A nanobody against a fungal cytochrome c oxidase copper chaperone

The target is a small fungal copper chaperone that helps supply copper to cytochrome c oxidase in mitochondria. The site is a short, mostly helical stretch with a loop in it, where charged and hydrophobic side chains sit close together.

Target sequence: MGFLDSIFGGSKEAPKPQTVSSKPADKPKPCCVCKEEKAKRDECMLMNEDGEKACQPIIQEYKKCMKGFGFDV

Starting nanobody: QVQLQESGGGLVQAGGSLRLSCAASGYTSSLDFMGWYRQAPGKEREFVAAIFPDGGAIYADSVKGRFTISRDNAKNTVYLQMNSLKPEDTAVYYCAARGKERGGGFYWGQGTQVTVSS

A model of the two together, with the target as the first chain:
């Protein structure tokens, strides 16, 4: 029971870091995962003005890979 | 709603250097990549280089090692340093950018002429 809860008027949880369950350093950065999938998507999007339509399968593969690492892209 | 303004084009001798700039204005806080394409007379427009917000860069094989793309995110400006220029690099160079949101636009500048004389 933290005295901070009493001071703040009854919140039973102390203010805590938004990420207390696991170490942030264990999660790779977005720049560092799915590099091949990102490269394929980037190349397709660079080569196609209508990339949202023309590159859909490649975009979906990249999004699927990133979601596996916890990134919603 | 993004406006792209190129500068830095001109005439240069083979082996020389030029630095292109492209400033983005309007709705610039949501841009994804910025980059350069070029079109020589009688040819299709081709990709040259692009840079992403994280600093990652992609180059066409024909310019790797000679061209360097960079980006100033605070100014929403992309630069293309062109070294060891060849007559084959002669083209209109277009700045381009893509918005980050789904359905985000693909925006083009007006183009700047680069001419490399032998």
């Amino acid at each position: 029971m933290g005295f901070l809860d009493s001071i703040f008027g009854g919140s039973k949880e102390a203010p805590k870091p938004q990420t207390v369950s696991s170490k942030p350093a264990d999660k790779p950065k977005p720049c560092c995962v799915c590099k091949e999938e990102k490269a394929k998507r980037d190349e397709c999007m660079l080569m196609n003005e209508d990339g949202e339509k023309a590159c859909q399968p490649i975009i979906q593969e990249y999004k699927k890979c990133m979601k596996g690492f916890g990134f919603d892209v | 709603q993004v406006q792209l303004q190129e500068s830095g084009g001109g005439l240069v001798q083979a082996g020389g250097s030029l630095r292109l700039s492209c400033a983005a204005s309007g709705y610039t806080s949501s841009l994804d990549f910025m980059g350069w394409y070029r079109q020589a007379p009688g040819k299709e427009r081709e990709f040259v280089a692009a840079i992403f917000p994280d600093g990652g860069a992609i180059y066409a094989d024909s310019v790797k090692g000679r061209f360097t793309i960079s980006r100033d995110n605070a100014k929403n400006t992309v630069y293309l340093q062109m070294n060891s220029l060849k007559p084959e690099d002669t083209a209109v160079y277009y700045c381009a950018a893509r918005g980050k949101e789904r359905g985000g636009g693909f925006y083009w500048g007006q183009g700047t002429q680069v001419t490399v004389s032998s």

Residues are numbered sequentially along each chain, without an antibody numbering scheme. Every structure and binding effect here comes from calculation, and none from measurement. Each design is compared with the parent sequence, meaning the best one so far. At first this is the starting nanobody, for which the model finds no reliable binding position.

The first swap, R98A in CDR3, is predicted to be deleterious. It reduces a long, positively charged side chain to a methyl group, but neither version docks convincingly, so no contact can account for the loss.

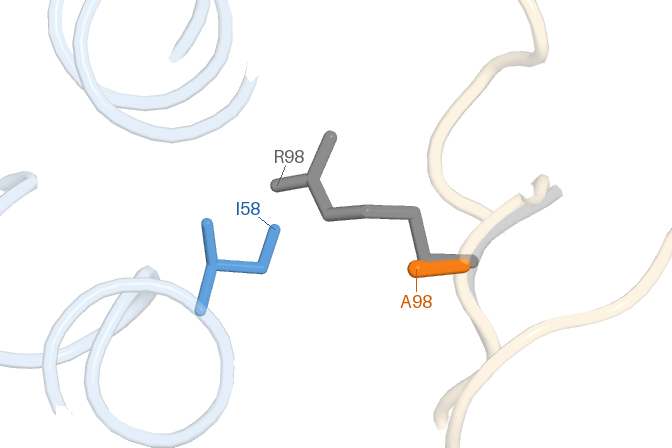
R98A near target I58, with the old binder overlaid on the new pose; the old side chain is gray, the new one orange and target residues blue. Only one of the repeated predictions is pictured each time, with dashes for its possible hydrogen bonds; the discussion ignores those that don't recur across predictions.

Combining F33W in CDR1 with A50R in CDR2 is disfavored by the calculation. Both swaps add bulk, and one adds charge. The placement remains uncertain, and their separate effects cannot be told apart.

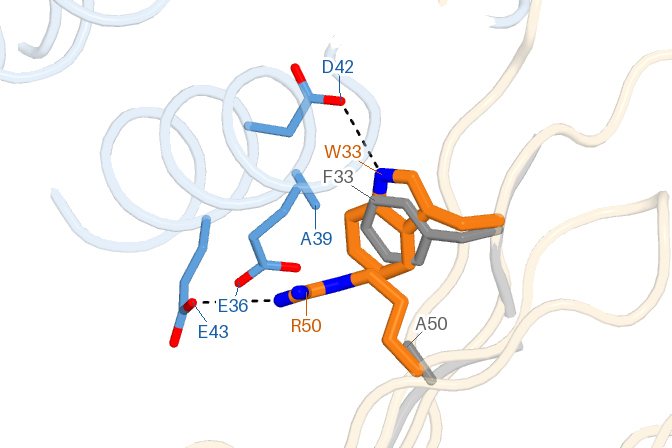
F33W and A50R with target E36, A39, D42 and E43, the old binder overlaid on the new pose.

R98Y is predicted to be neutral. An aromatic ring in place of the arginine still leaves the nanobody without a settled position, and the parent sequence stays.

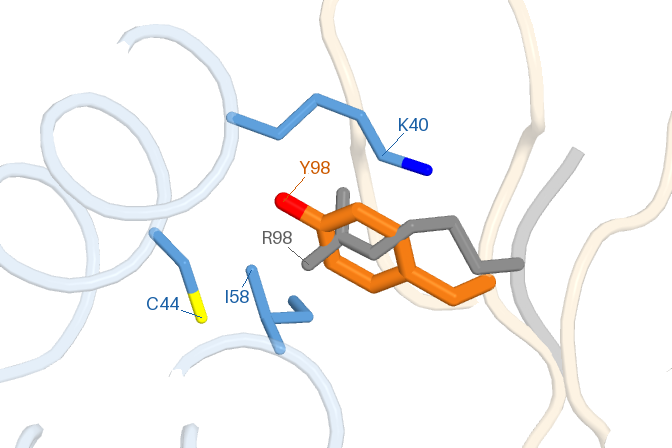
R98Y with target K40, C44 and I58, the old binder overlaid on the new pose.

R102N, further along CDR3, makes little difference in silico. It trades a positive charge for a short amide, again with no trustworthy contacts to compare.

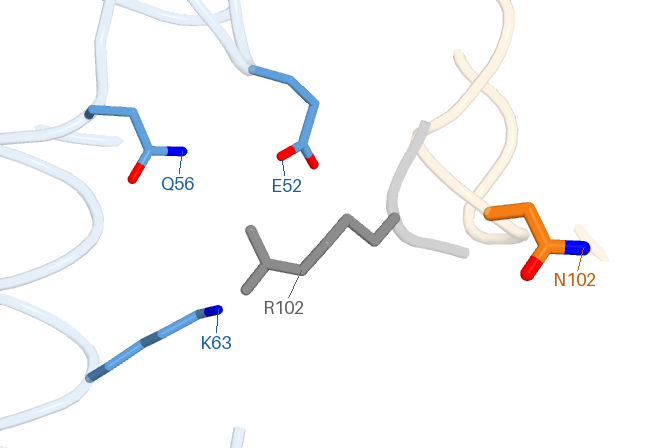
R102N with target E52, Q56 and K63.

With I58Y in CDR2, the modelled interface improves greatly, and the nanobody now takes a definite position. The tyrosine lies against target A39, D42, E43 and L46 and hydrogen bonds to D42. It probably suits this partly acidic helix face because its ring can cover nonpolar surface while its hydroxyl meets a carboxylate, something isoleucine cannot offer. This design becomes the parent sequence.

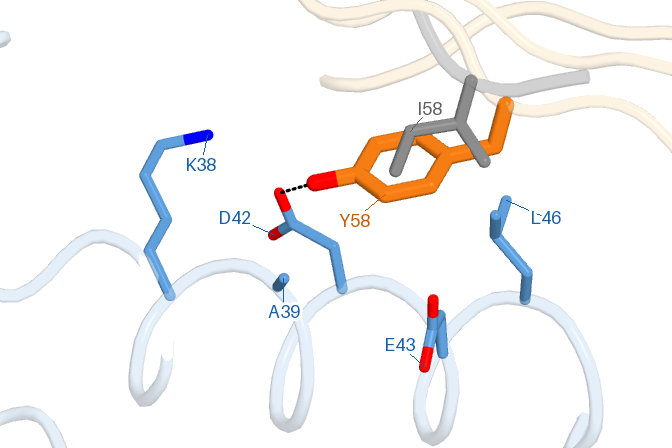
I58Y with target K38, A39, D42, E43 and L46.

R98L underperforms by a wide margin in silico. In the parent sequence, the arginine rests against target M45 and hydrogen bonds to the backbone of N48 and E49. With leucine there is no longer a dependable pose. A leucine side chain has no hydrogen bond donors, which suggests that the arginine's reach to the target loop matters in this arrangement.

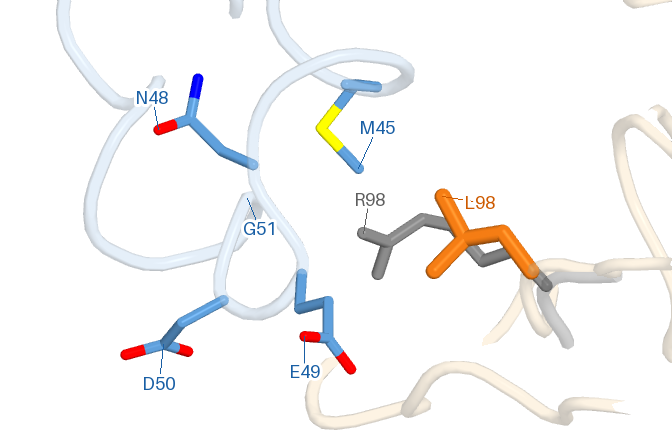
R98L with target M45, N48, E49, D50 and G51, the variant overlaid on the earlier design's pose.

A57T in CDR2 together with G104R in CDR3 is predicted to be beneficial. Position 57 makes no lasting target contact before or after, and R104 only grazes target E49, which the glycine did not reach. Elsewhere, the backbone of binder F106 gains a hydrogen bond to E49, while R98 loses its bond to the backbone of target N48. Added positive charge near an acidic loop may help, but neither swap is tested alone. Both are carried forward.

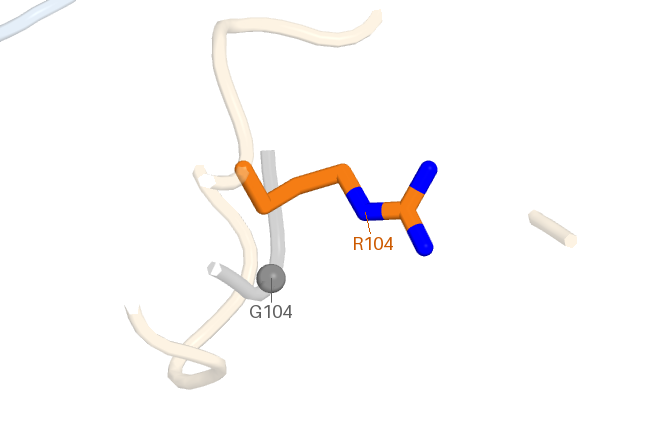
G104R, with no target residue near enough to be drawn.

F33Y is strongly disfavored by the calculation. The tyrosine keeps the phenylalanine's contact with target L46 and adds a hydrogen bond to the backbone of M45, while binder R98 gains bonds to the backbone of M45 and N48. These contacts do not explain the large loss, and they show that extra hydrogen bonds need not mean a better prediction.

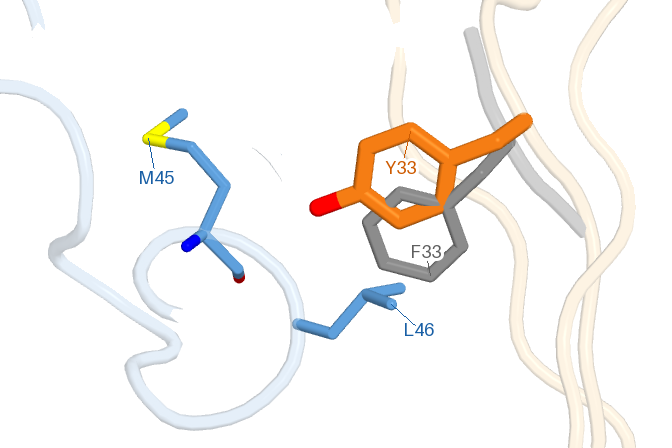
F33Y with target M45 and L46.

G103L in CDR3 is roughly neutral in the model. The glycine brushes target E52, whereas the leucine makes no consistent contact, and the nanobody shifts. Binder D32 gains a salt bridge to target R41 and R98 gains bonds to the backbone of M45 and N48, but F106 loses its bond to E49. The gains and losses may cancel, and the swap is not kept.

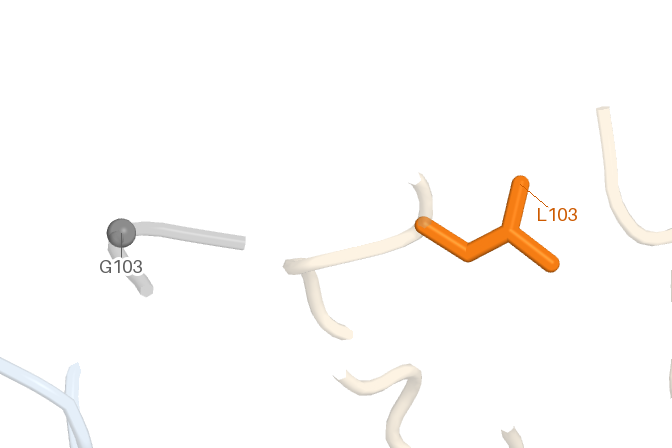
G103L, the old binder overlaid on the new pose, with no target residue in drawing range.

For D54Y in CDR2, the calculation shows no real preference. The aspartate forms a salt bridge with target K38, while the tyrosine leans on that lysine and hydrogen bonds to D42. One set of contacts appears to make up for the other. The parent sequence retains D54.

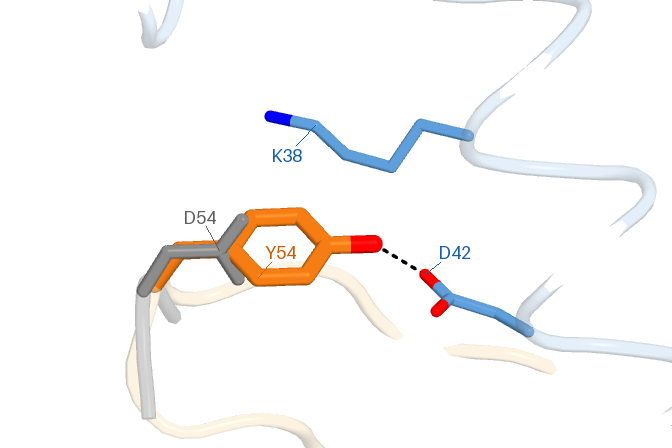
D54Y with target K38 and D42.

The modelled interface deteriorates sharply with Y58L. The tyrosine's contacts with target A39, D42, E43 and L46 give way to an uncertain placement. Neither leucine nor the original isoleucine supports a stable pose, so hydrophobicity alone seems insufficient here. The ring, the hydroxyl or both are likely needed.

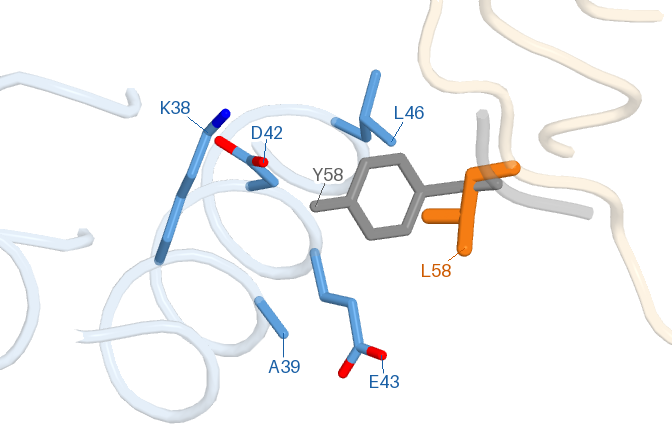
Y58L with target K38, A39, D42, E43 and L46.

R102N, tried again on the current parent sequence, is predicted to be deleterious. Here the arginine lies against target E52 and forms a salt bridge with it, while the shorter asparagine hardly reaches that residue. The backbone hydrogen bond from binder F106 to target E49 also disappears.

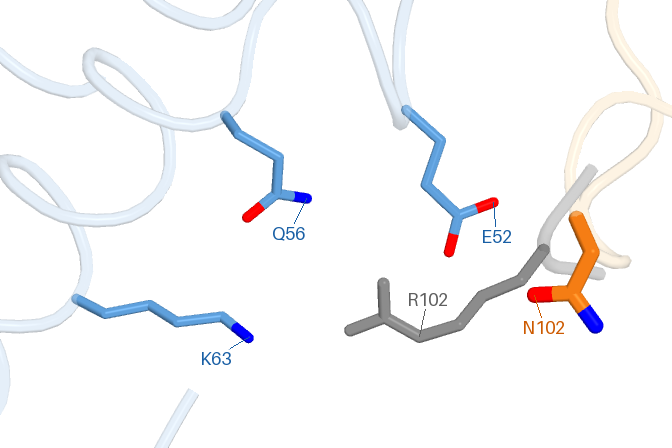
R102N with target E52, Q56 and K63.

R102I performs about as well as the parent sequence in silico and is not adopted. Isoleucine also gives up the salt bridge and only skims target E52, so losing that charge pair cannot by itself explain the asparagine result. The F106 bond survives this time and might be the difference, although G103L loses it without a net penalty.

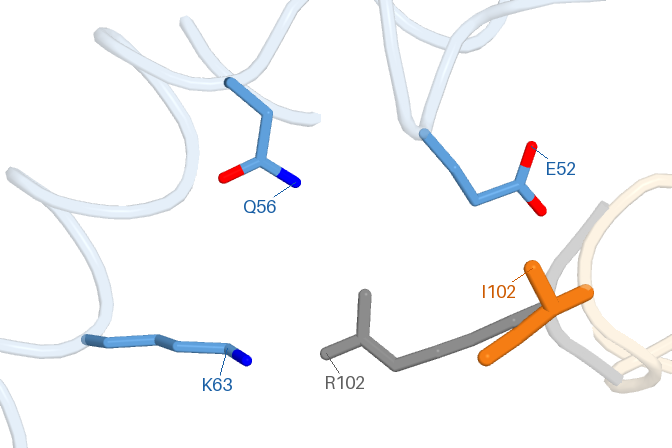
R102I with target E52, Q56 and K63.

G56D in CDR2 is favored by the calculation. The glycine has no regular contact with the target, whereas the aspartate forms a salt bridge with K38, joining binder D54 at that lysine. It also comes close to the like charge of target D42, but the attraction apparently outweighs the repulsion. The swap enters the parent sequence.

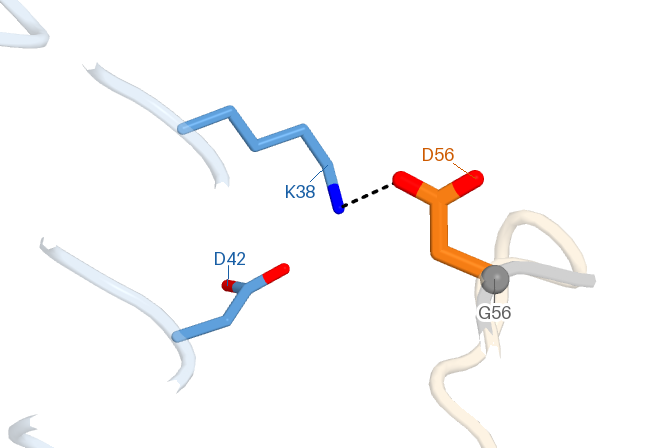
G56D with target K38 and D42.

A50I is predicted to be highly deleterious. The alanine sits against target L46, and with isoleucine the model can no longer place the nanobody reliably. The likely reason is that a larger, branched side chain crowds the space L46 occupies, even though it is hydrophobic.

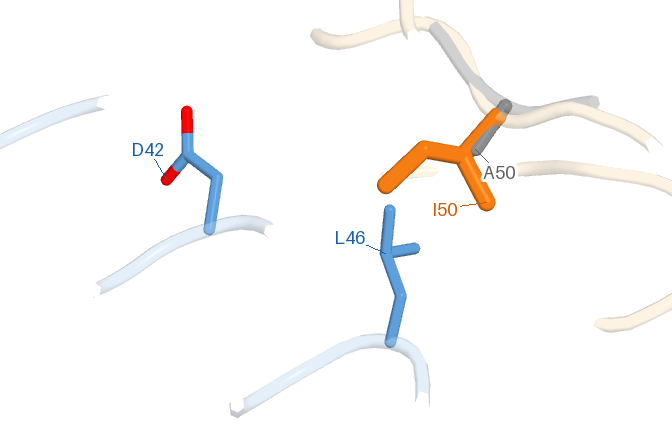
A50I with target D42 and L46, the variant overlaid on the earlier design's pose.

F106V in CDR3 falls far behind the parent sequence in silico. The phenylalanine lies along target N48 and E49, with its backbone hydrogen bonded to E49, and the valine design has no well-defined pose. Valine could make the same backbone bond, so the broad ring is probably what holds this segment against the target loop.

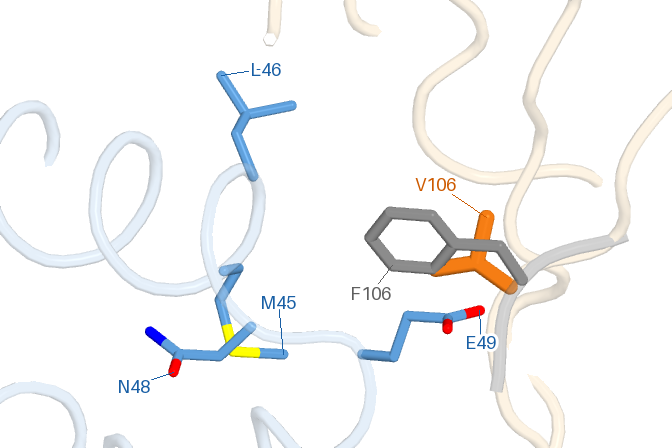
F106V with target M45, L46, N48 and E49, the variant overlaid on the earlier design's pose.

Pairing R102N with G103L leaves the prediction essentially unchanged. In this parent sequence neither R102 nor G103 keeps a hold on the target, and N102 makes no contact either. L103 settles against target M45 and E52 and forms backbone-to-backbone hydrogen bonds with G51 and E52. These new contacts bring no net gain, and the pair is not kept.

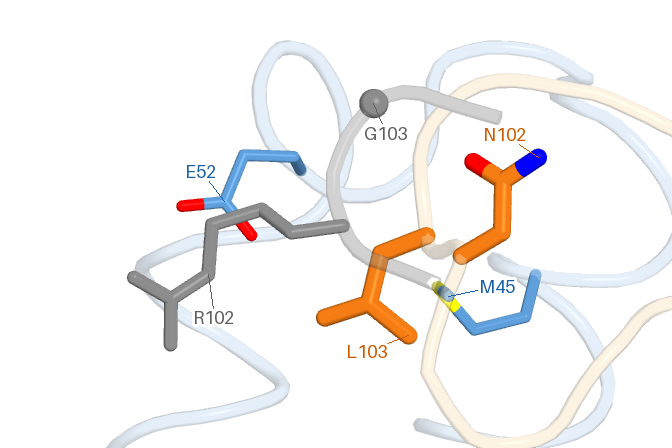
R102N and G103L with target M45 and E52, the old binder overlaid on the new pose.

The best design overall carries G56D, A57T, I58Y and G104R. It is predicted to bind far better than the starting nanobody, though confidence in its modelled interface is only moderate.

Final nanobody: QVQLQESGGGLVQAGGSLRLSCAASGYTSSLDFMGWYRQAPGKEREFVAAIFPDGDTYYADSVKGRFTISRDNAKNTVYLQMNSLKPEDTAVYYCAARGKERGRGFYWGQGTQVTVSS

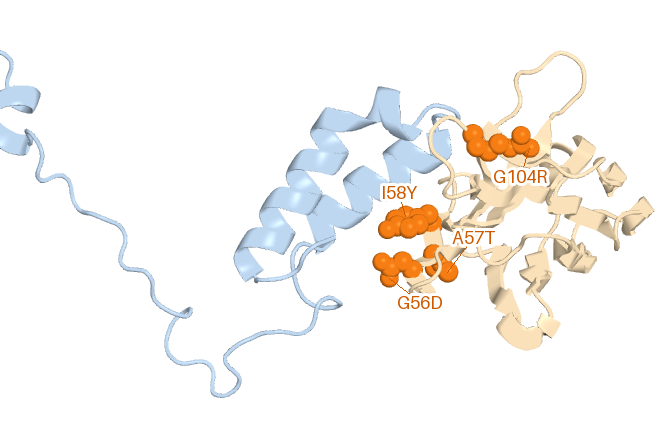
The final complex, with the target pale blue, the binder pale orange and side chains that differ from the start as orange spheres.

The predictions favor a binder that surrounds target L46 with aromatic side chains while leaving it room. Binder F33, F47, F52 and Y58 provide the rings, A50 stays small, and framework Y37 hydrogen bonds to the L46 backbone. Tyrosine at 58 is the clearest preference, covering the helix and bonding to target D42. Acidic side chains at 54 and 56 suit target K38, although tyrosine does about as well at 54. At the target's N48 and E49 loop, the model favors arginine at 98 to reach the backbone and phenylalanine at 106 to lie along it, with framework W108 also bonding to E49.

T57 and R104 are supported only as a pair, and positions 102 and 103 tolerate some changes without any predicted gain. The calculations argue against leucine or isoleucine at 58, leucine at 98, valine at 106, extra bulk at 50 and an added hydroxyl at 33.